Reshaping a nanobody against MreC

An arginine stands out from a loop of the cell shape-determining protein MreC, from the Microgenomates group, at a site it shares with other arginines, several glutamates and some nonpolar side chains. Our binder is a nanobody directed at this surface. All the structures and outcomes here come from a predictive model rather than from measurement, and real binding may differ.

The target sequence, possibly one domain of the protein, is: MKIDLGGSEGVEIGMNLVSENIYVGRVVLVNDRESLVQLPTDPNSRMPVVVKQPGSTGFQARGLLIGKFGGQLVLERVLQEEEIRQGDLVVTSGEEGYLPDLVIGQIKEVVKGTAEIYQQAAVSPLIDYSSLRFVFLVMP

The starting nanobody is: EVQLVESGGGLVQAGESLRLSCAASGSDIRIKDAGWYRQPPGKQREGVAAIDDLDKPGYAESVKGRFAISKANAKNTVYLQMNSLRPEDTAVYYCKVTVGLTDYWGQGTQVTVSS

Folding the sequences together gives this model.
Amino acid sequence: MKIDLGGSEGVEIGMNLVSENIYVGRVVLVNDRESLVQLPTDPNSRMPVVVKQPGSTGFQARGLLIGKFGGQLVLERVLQEEEIRQGDLVVTSGEEGYLPDLVIGQIKEVVKGTAEIYQQAAVSPLIDYSSLRFVFLVMP
Amino acid sequence: EVQLVESGGGLVQAGESLRLSCAASGSDIRIKDAGWYRQPPGKQREGVAAIDDLDKPGYAESVKGRFAISKANAKNTVYLQMNSLRPEDTAVYYCKVTVGLTDYWGQGTQVTVSS
């Protein structure tokens, strides 16, 4: 996603874009008057996340959210022993320069193999990125 | 760049124990996640154990109760304690270490368990 704000406006690589409490994207390239934003659905996006029950103050699981071709999201690297369920929220963990506690999506379907050390889940994005009108850039 | 040095493999008899080590070297390394994988002869590589940034471990069912993963972040080292070894545990064991969002793999160490 391209935005019409760049280095001359104070944009820096790693800045988060948000809409209310929802994670939108992270700046990955900064030009003078424009910047490139990586969305969670980008095939090169790998984000540290946590899984929370709706309304909970804690988290039940940790994982890595991966963008897939076709705009899909997959939650990977969740230990087999951790509990994740359809409808649970996928939230930024605050690691690796991400702001904490921003919602990305909800678990759609859990895939749990008996011979695996990890489980996976399909994740539905909370928002339609193609329909965004306004986003906020979080300045340091 | 991160380099991994695996050690502790070898030939042992069934019922004995081994401890594998995987030491990470480089500038400003902080191990986030780590794991051990193995490739038995003629088979595909499989996950054995993993440990996350909060030191929470997970195990394949075939090794649960016999193997224990740990890490010592002060030494940038990941361990696999393998107890009650069986011939079916014979494999090349690989460590995987995650630093930031990048995964690094060791070259592997042979573990052979004779009956």

At the outset, binder K32 forms salt bridges with target E95 and E96, binder K56 with target E82, and binder D103 with the loop arginine, target R77. Each mutant is made from the best design so far, called the template, and compared with it.

Is K32Y/K56R, in CDR1 and CDR2, an improvement or a regression? It is a predicted improvement and becomes the template. Binder Y32 trades the lysine's salt bridges for packing against target R62, L64 and E95 and backbone hydrogen bonds involving R62 and G63. Binder R56 keeps the bridge to target E82, while binder D33 gains one to target R77. The broader packing may repay the lost charge pairs, though neither substitution is tested alone.

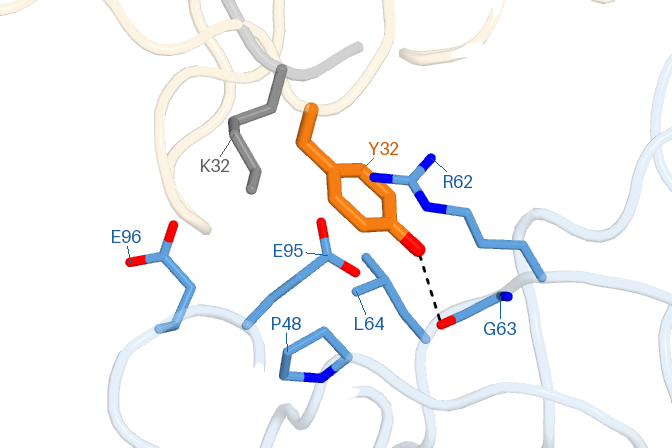
K32Y is shown with the old side chain gray, the new one orange, and target residues including R62, L64, E95 and E96 blue. These views use one predicted model apiece and draw its polar contacts as dashes; a bond that most other predictions lack is treated as absent in the text.

Suppose we need a binder at least as good as the template: does R56E/T98D clear that bar? No, it is predicted to fall far short. Binder R56 pairs with target E82, and T98 in CDR3 hydrogen-bonds to target R77. With acids at both positions, the model cannot place the nanobody reliably. Repulsion from E82 is one plausible cause.

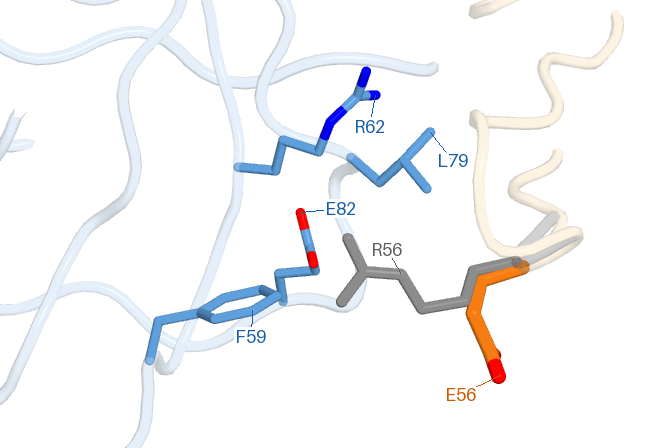
R56E is laid onto the earlier design's pose beside target R62, L79 and E82.

Does D53V/K96W help or harm binding? It helps, by prediction, and both substitutions are carried forward. In CDR2, an acid close to target E95 becomes a valine that grazes target R62 and E95. In CDR3, a lysine close to target R77 becomes a tryptophan resting against it. Relief of these like-charge pairings probably outweighs the hydrogen bonds lost from binder Y32 and D33.

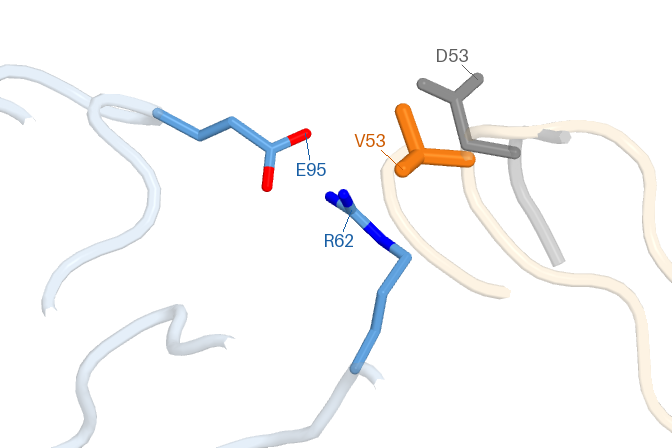
D53V is shown with target R62 and E95.

If V53D/Y59A/D103Y were built, would it beat the template? Probably not; it is expected to be far worse. It restores the acid at binder position 53, trims a CDR2 tyrosine that brushes target E116 and I117, and removes the CDR3 aspartate bridging target R46 and R77. No dependable arrangement emerges, so the new contacts are unknown.

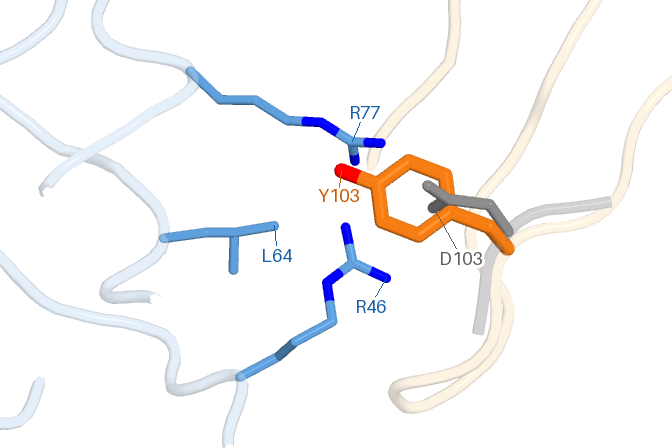
D103Y is laid onto the earlier design's pose beside target R46, L64 and R77.

Is Y59Q/D103G a step forward or back? The model predicts a long step back, with no trustworthy binding position. Binder Y59 makes only glancing contact in the template, so the likelier cause is the loss of binder D103, whose pairing with target R46 and R77 glycine cannot reproduce.

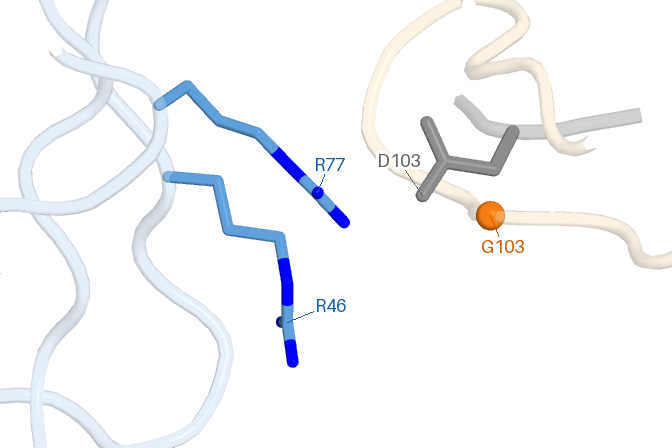
D103G is shown with target R46 and R77.

Does R30E/G58M at least match the template? No, its predicted binding is far poorer, and its placement is uncertain. Binder R30 in CDR1 forms a salt bridge with target E96, which glutamate would be expected to repel. Binder G58 in CDR2 lies just against target L79 and I117, where a long side chain may not fit.

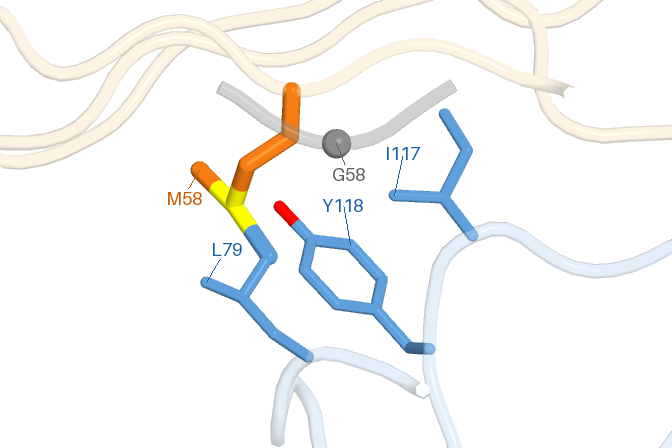
G58M is shown with target L79, I117 and Y118.

Put plainly, does Y32N/V53D/R56E help or harm? It does great harm to predicted binding. Binder Y32 lies against target P48, L64 and E95, whereas asparagine hardly reaches target E96. Binder D53 again sits near the like charge of target E95, and binder E56 loses the bridge to target E82. Lost packing and added repulsion probably combine.

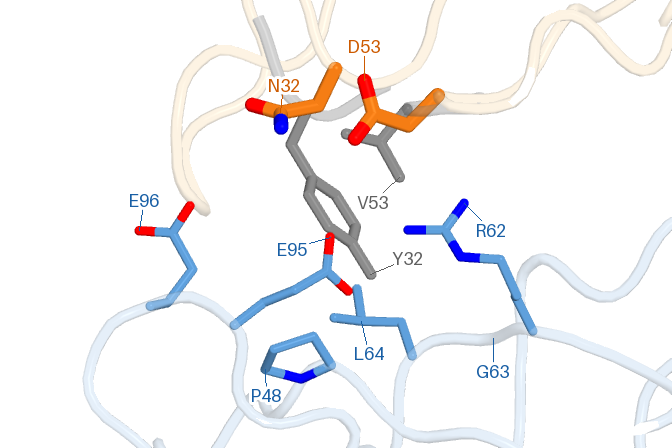
Y32N and V53D are shown with target P48, R62, L64, E95 and E96.

Would D52Q/Y59R, both in CDR2, outdo the template? Probably not; it is computed to fall well behind. Binder D52 only skims target R62 and L79, while glutamine packs against L79 and hydrogen-bonds to the backbone of target R77. Position 59 stays in light contact as arginine. These contacts do not explain the drop.

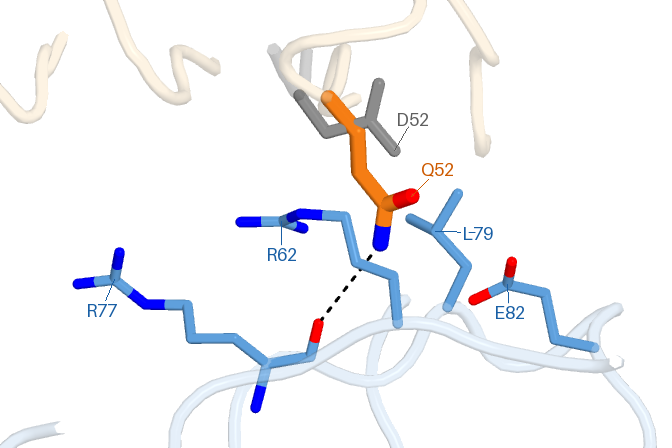
D52Q is shown with target R62, R77, L79 and E82.

Is R30I/L101I a gain or a loss for binding? It is a large predicted loss. Binder I30 gives up the bridge to target E96 and finds no lasting partner. In CDR3, isoleucine keeps the backbone hydrogen bond from position 101 to target R46, but leans on R46 instead of target P48 and E96. Branching closer to the backbone may suit this patch less well.

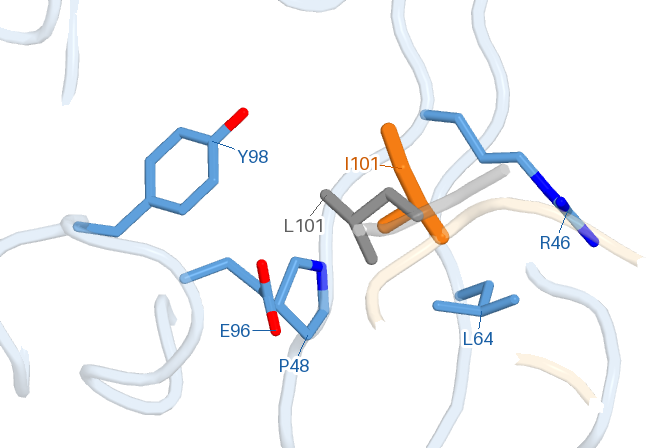
L101I is shown with target R46, P48 and E96.

Does L101P/D103G hold the template's level? No, it is predicted to sink far below it, with no reliable docking. Proline lacks the amide hydrogen that binder L101 may use to bond with target R46, and glycine offers no charge to target R46 or R77. Either could unseat CDR3.

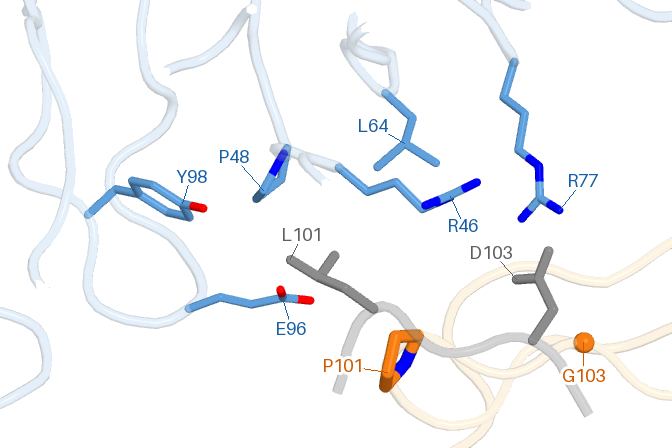
L101P and D103G are shown with target R46, P48, R77 and E96.

Is R56E/T102S helpful or harmful? It is harmful, according to the model. Binder position 102 in CDR3 only grazes target R46, before and after. Binder E56, however, loses the bridge to target E82 and most of its contact with target L79, while binder D52 now lies near E82. The charge reversal is therefore the stronger suspect.

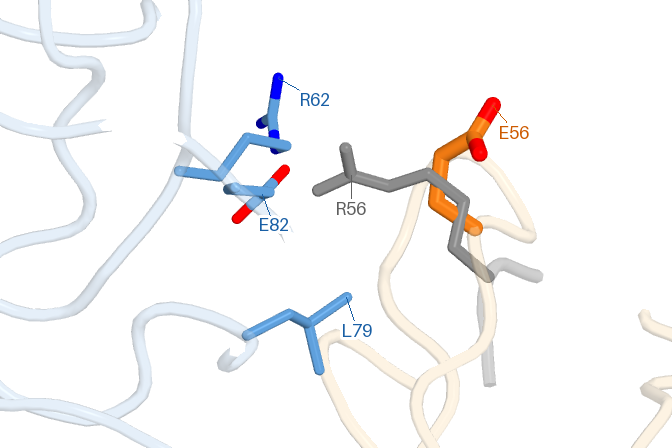
R56E is shown with target R62, L79 and E82.

Would a nanobody carrying R30F/D33Y/T102V bind better than the template? Probably not; the prediction is much worse. Binder F30 loses the bridge to target E96, binder Y33 replaces a bridge to target R77 with packing, and binder V102 remains marginal. Aromatic rings seem poor replacements for these charge pairs.

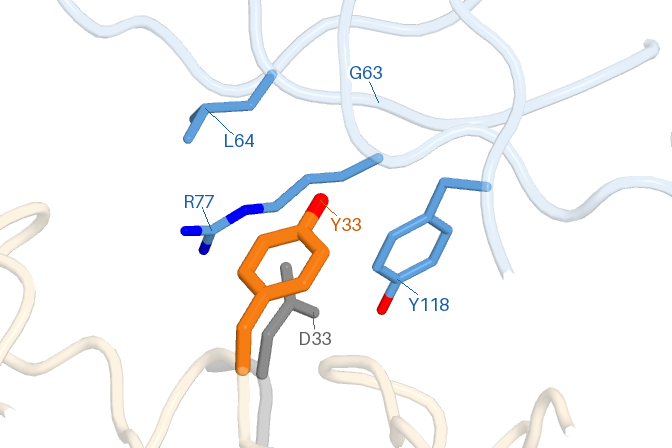
D33Y is shown with target L64, R77 and Y118.

Does A50I/L101I improve on the template or regress from it? It regresses sharply in the prediction, and no convincing complex forms. Binder A50 in CDR2 sits against target Y118, where isoleucine may be too bulky. Replacing binder L101 may also disturb packing on target P48 and E96, as seen earlier.

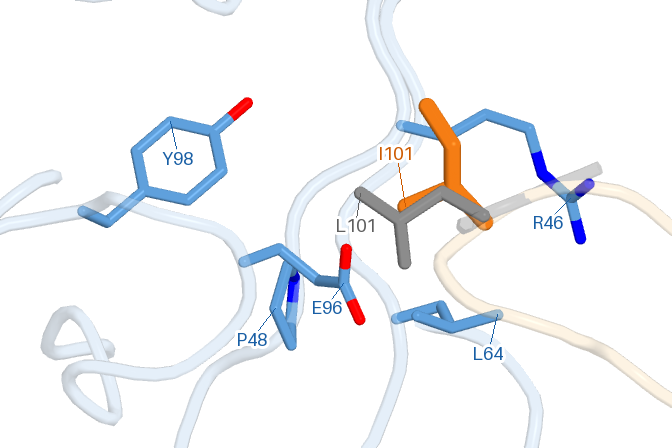
L101I is shown among target R46, P48, L64, E96 and Y98.

Is Y32L/L54A/R56K at least as good as the template? Yes, it is predicted to surpass it, and becomes the new template. Binder L32 retains packing on target P48 and E95 without the tyrosine's hydrogen bond. In CDR2, A54 largely withdraws from target R62 as binder V53 settles against it. Binder K56 keeps the bridge to target E82 and packs on L79 and E82, without arginine's closeness to target R62. Easing that repulsion may contribute, but the credit cannot be divided.

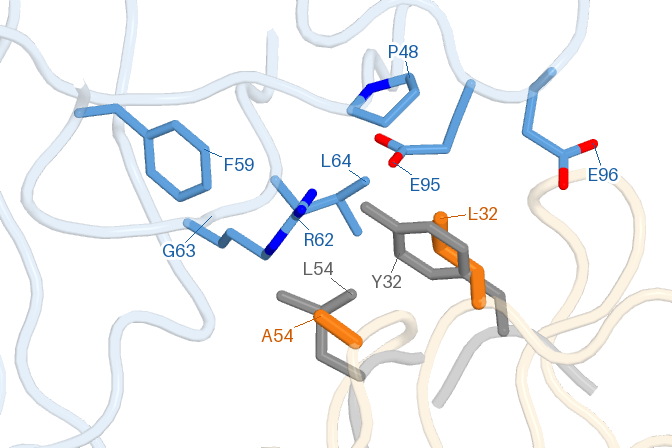
Y32L and L54A are shown with target P48, F59, R62, L64 and E95.

Does G58K/W96E/L101M strengthen or weaken binding? It is expected to weaken it greatly, leaving the model unsure where the nanobody sits. The mutant adds bulk beside target L79 and I117, removes the ring lying on target R77 and Y118, and alters the leucine against target R46, P48 and E96. Any of these could matter.

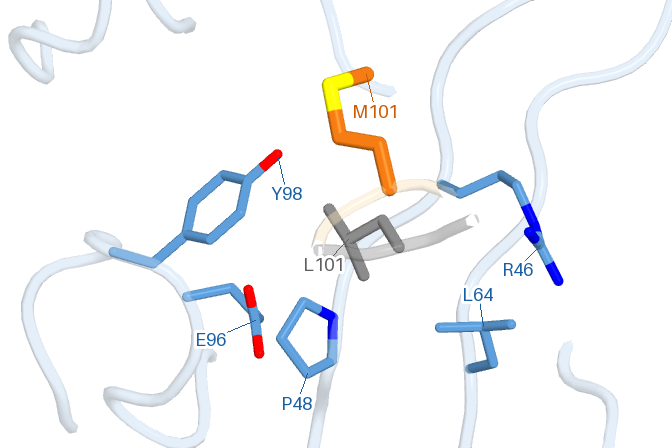
L101M is laid onto the earlier design's pose beside target R46, P48 and E96.

If made, would W96V/L101R beat the template? Probably not; it is predicted to fall short. Binder V96 loses the tryptophan's contacts with target R77 and Y118. Binder R101 holds on to target R46 and adds a hydrogen bond to the backbone of target N44, but neither it nor binder L32 now covers target P48. The new bond apparently cannot repay the lost packing.

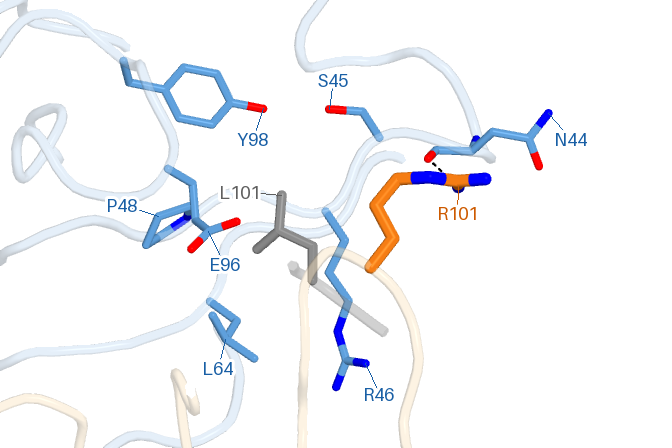
L101R is shown with target N44, R46, P48 and E96.

Is L32E/A54L/L101S an advance or a setback? It is a large predicted setback. Binder E32 exchanges packing on target P48 and E95 for a like charge near target E96. Binder S101 keeps only the backbone bond to target R46. Although binder L54 reaches target F59, uncovering P48 and adding repulsion probably cost more.

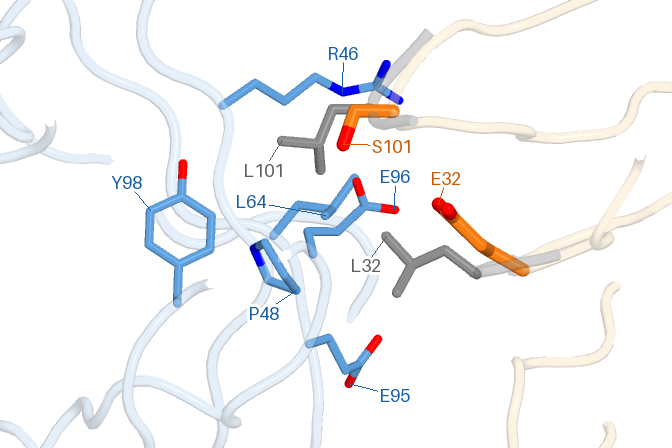
L101S and L32E are shown with target R46, P48, E95 and E96.

Does R30E/L32H/D103Y meet the template's standard? No, it is predicted to miss by a wide margin, with no credible placement. Binder R30 only brushes target E95 and E96 in this template, but an acid there may still be repelled. Histidine makes binder position 32 more polar beside target P48, and tyrosine cannot make the salt bridges of binder D103.

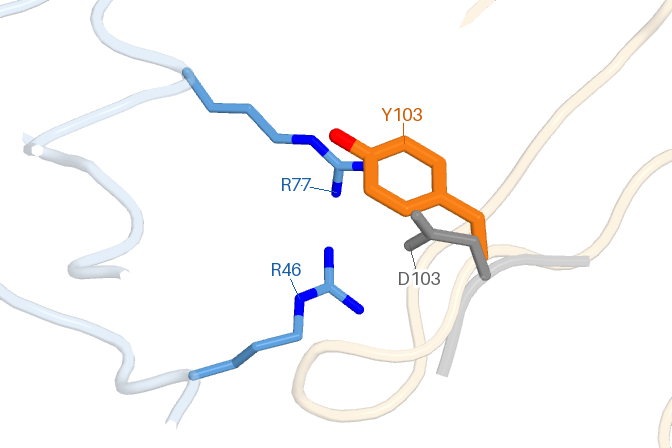
D103Y is laid onto the earlier design's pose beside target R46 and R77.

The best design overall is thus the Y32L/L54A/R56K mutant, which differs from the start by K32L/D53V/L54A/K96W. It is predicted to bind far better than the starting nanobody, with a confidently modelled interface.

Its sequence is: EVQLVESGGGLVQAGESLRLSCAASGSDIRILDAGWYRQPPGKQREGVAAIDVADKPGYAESVKGRFAISKANAKNTVYLQMNSLRPEDTAVYYCWVTVGLTDYWGQGTQVTVSS

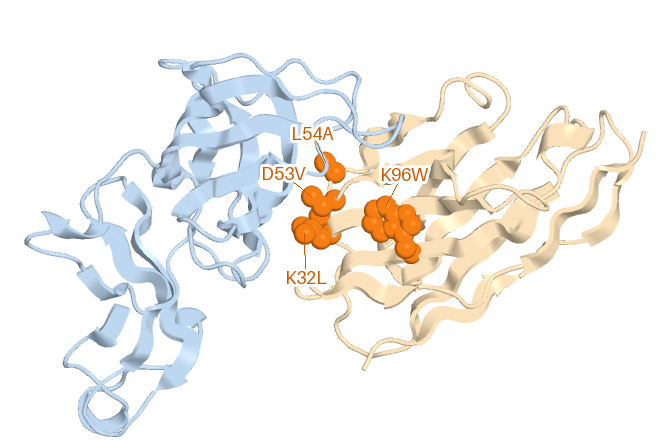
The whole final complex is shown with the target pale blue, the binder pale orange, and side chains that differ from the start as orange spheres.

What, then, does this target want? Around target R46 and R77, the predictions favor acids at binder positions 33 and 103, a hydrogen-bonding threonine at 98, and a tryptophan at 96 lying across target R77 and Y118. Over target P48 they favor nonpolar packing, from leucine or tyrosine at binder position 32 and leucine at 101, whose backbone also bonds to target R46. In CDR2 they favor a positive side chain at 56 for target E82, valine at 53 against target R62, and small residues at 50 and 58.

The predictions disfavor acids at binder positions 30, 32, 53 and 56, which face target glutamates. Every mutant that replaces binder R30, L101 or D103 also fares worse, even when the replacement is as mild as isoleucine for leucine. Because the substitutions always come in combination, each of these preferences is an inference from the overall pattern.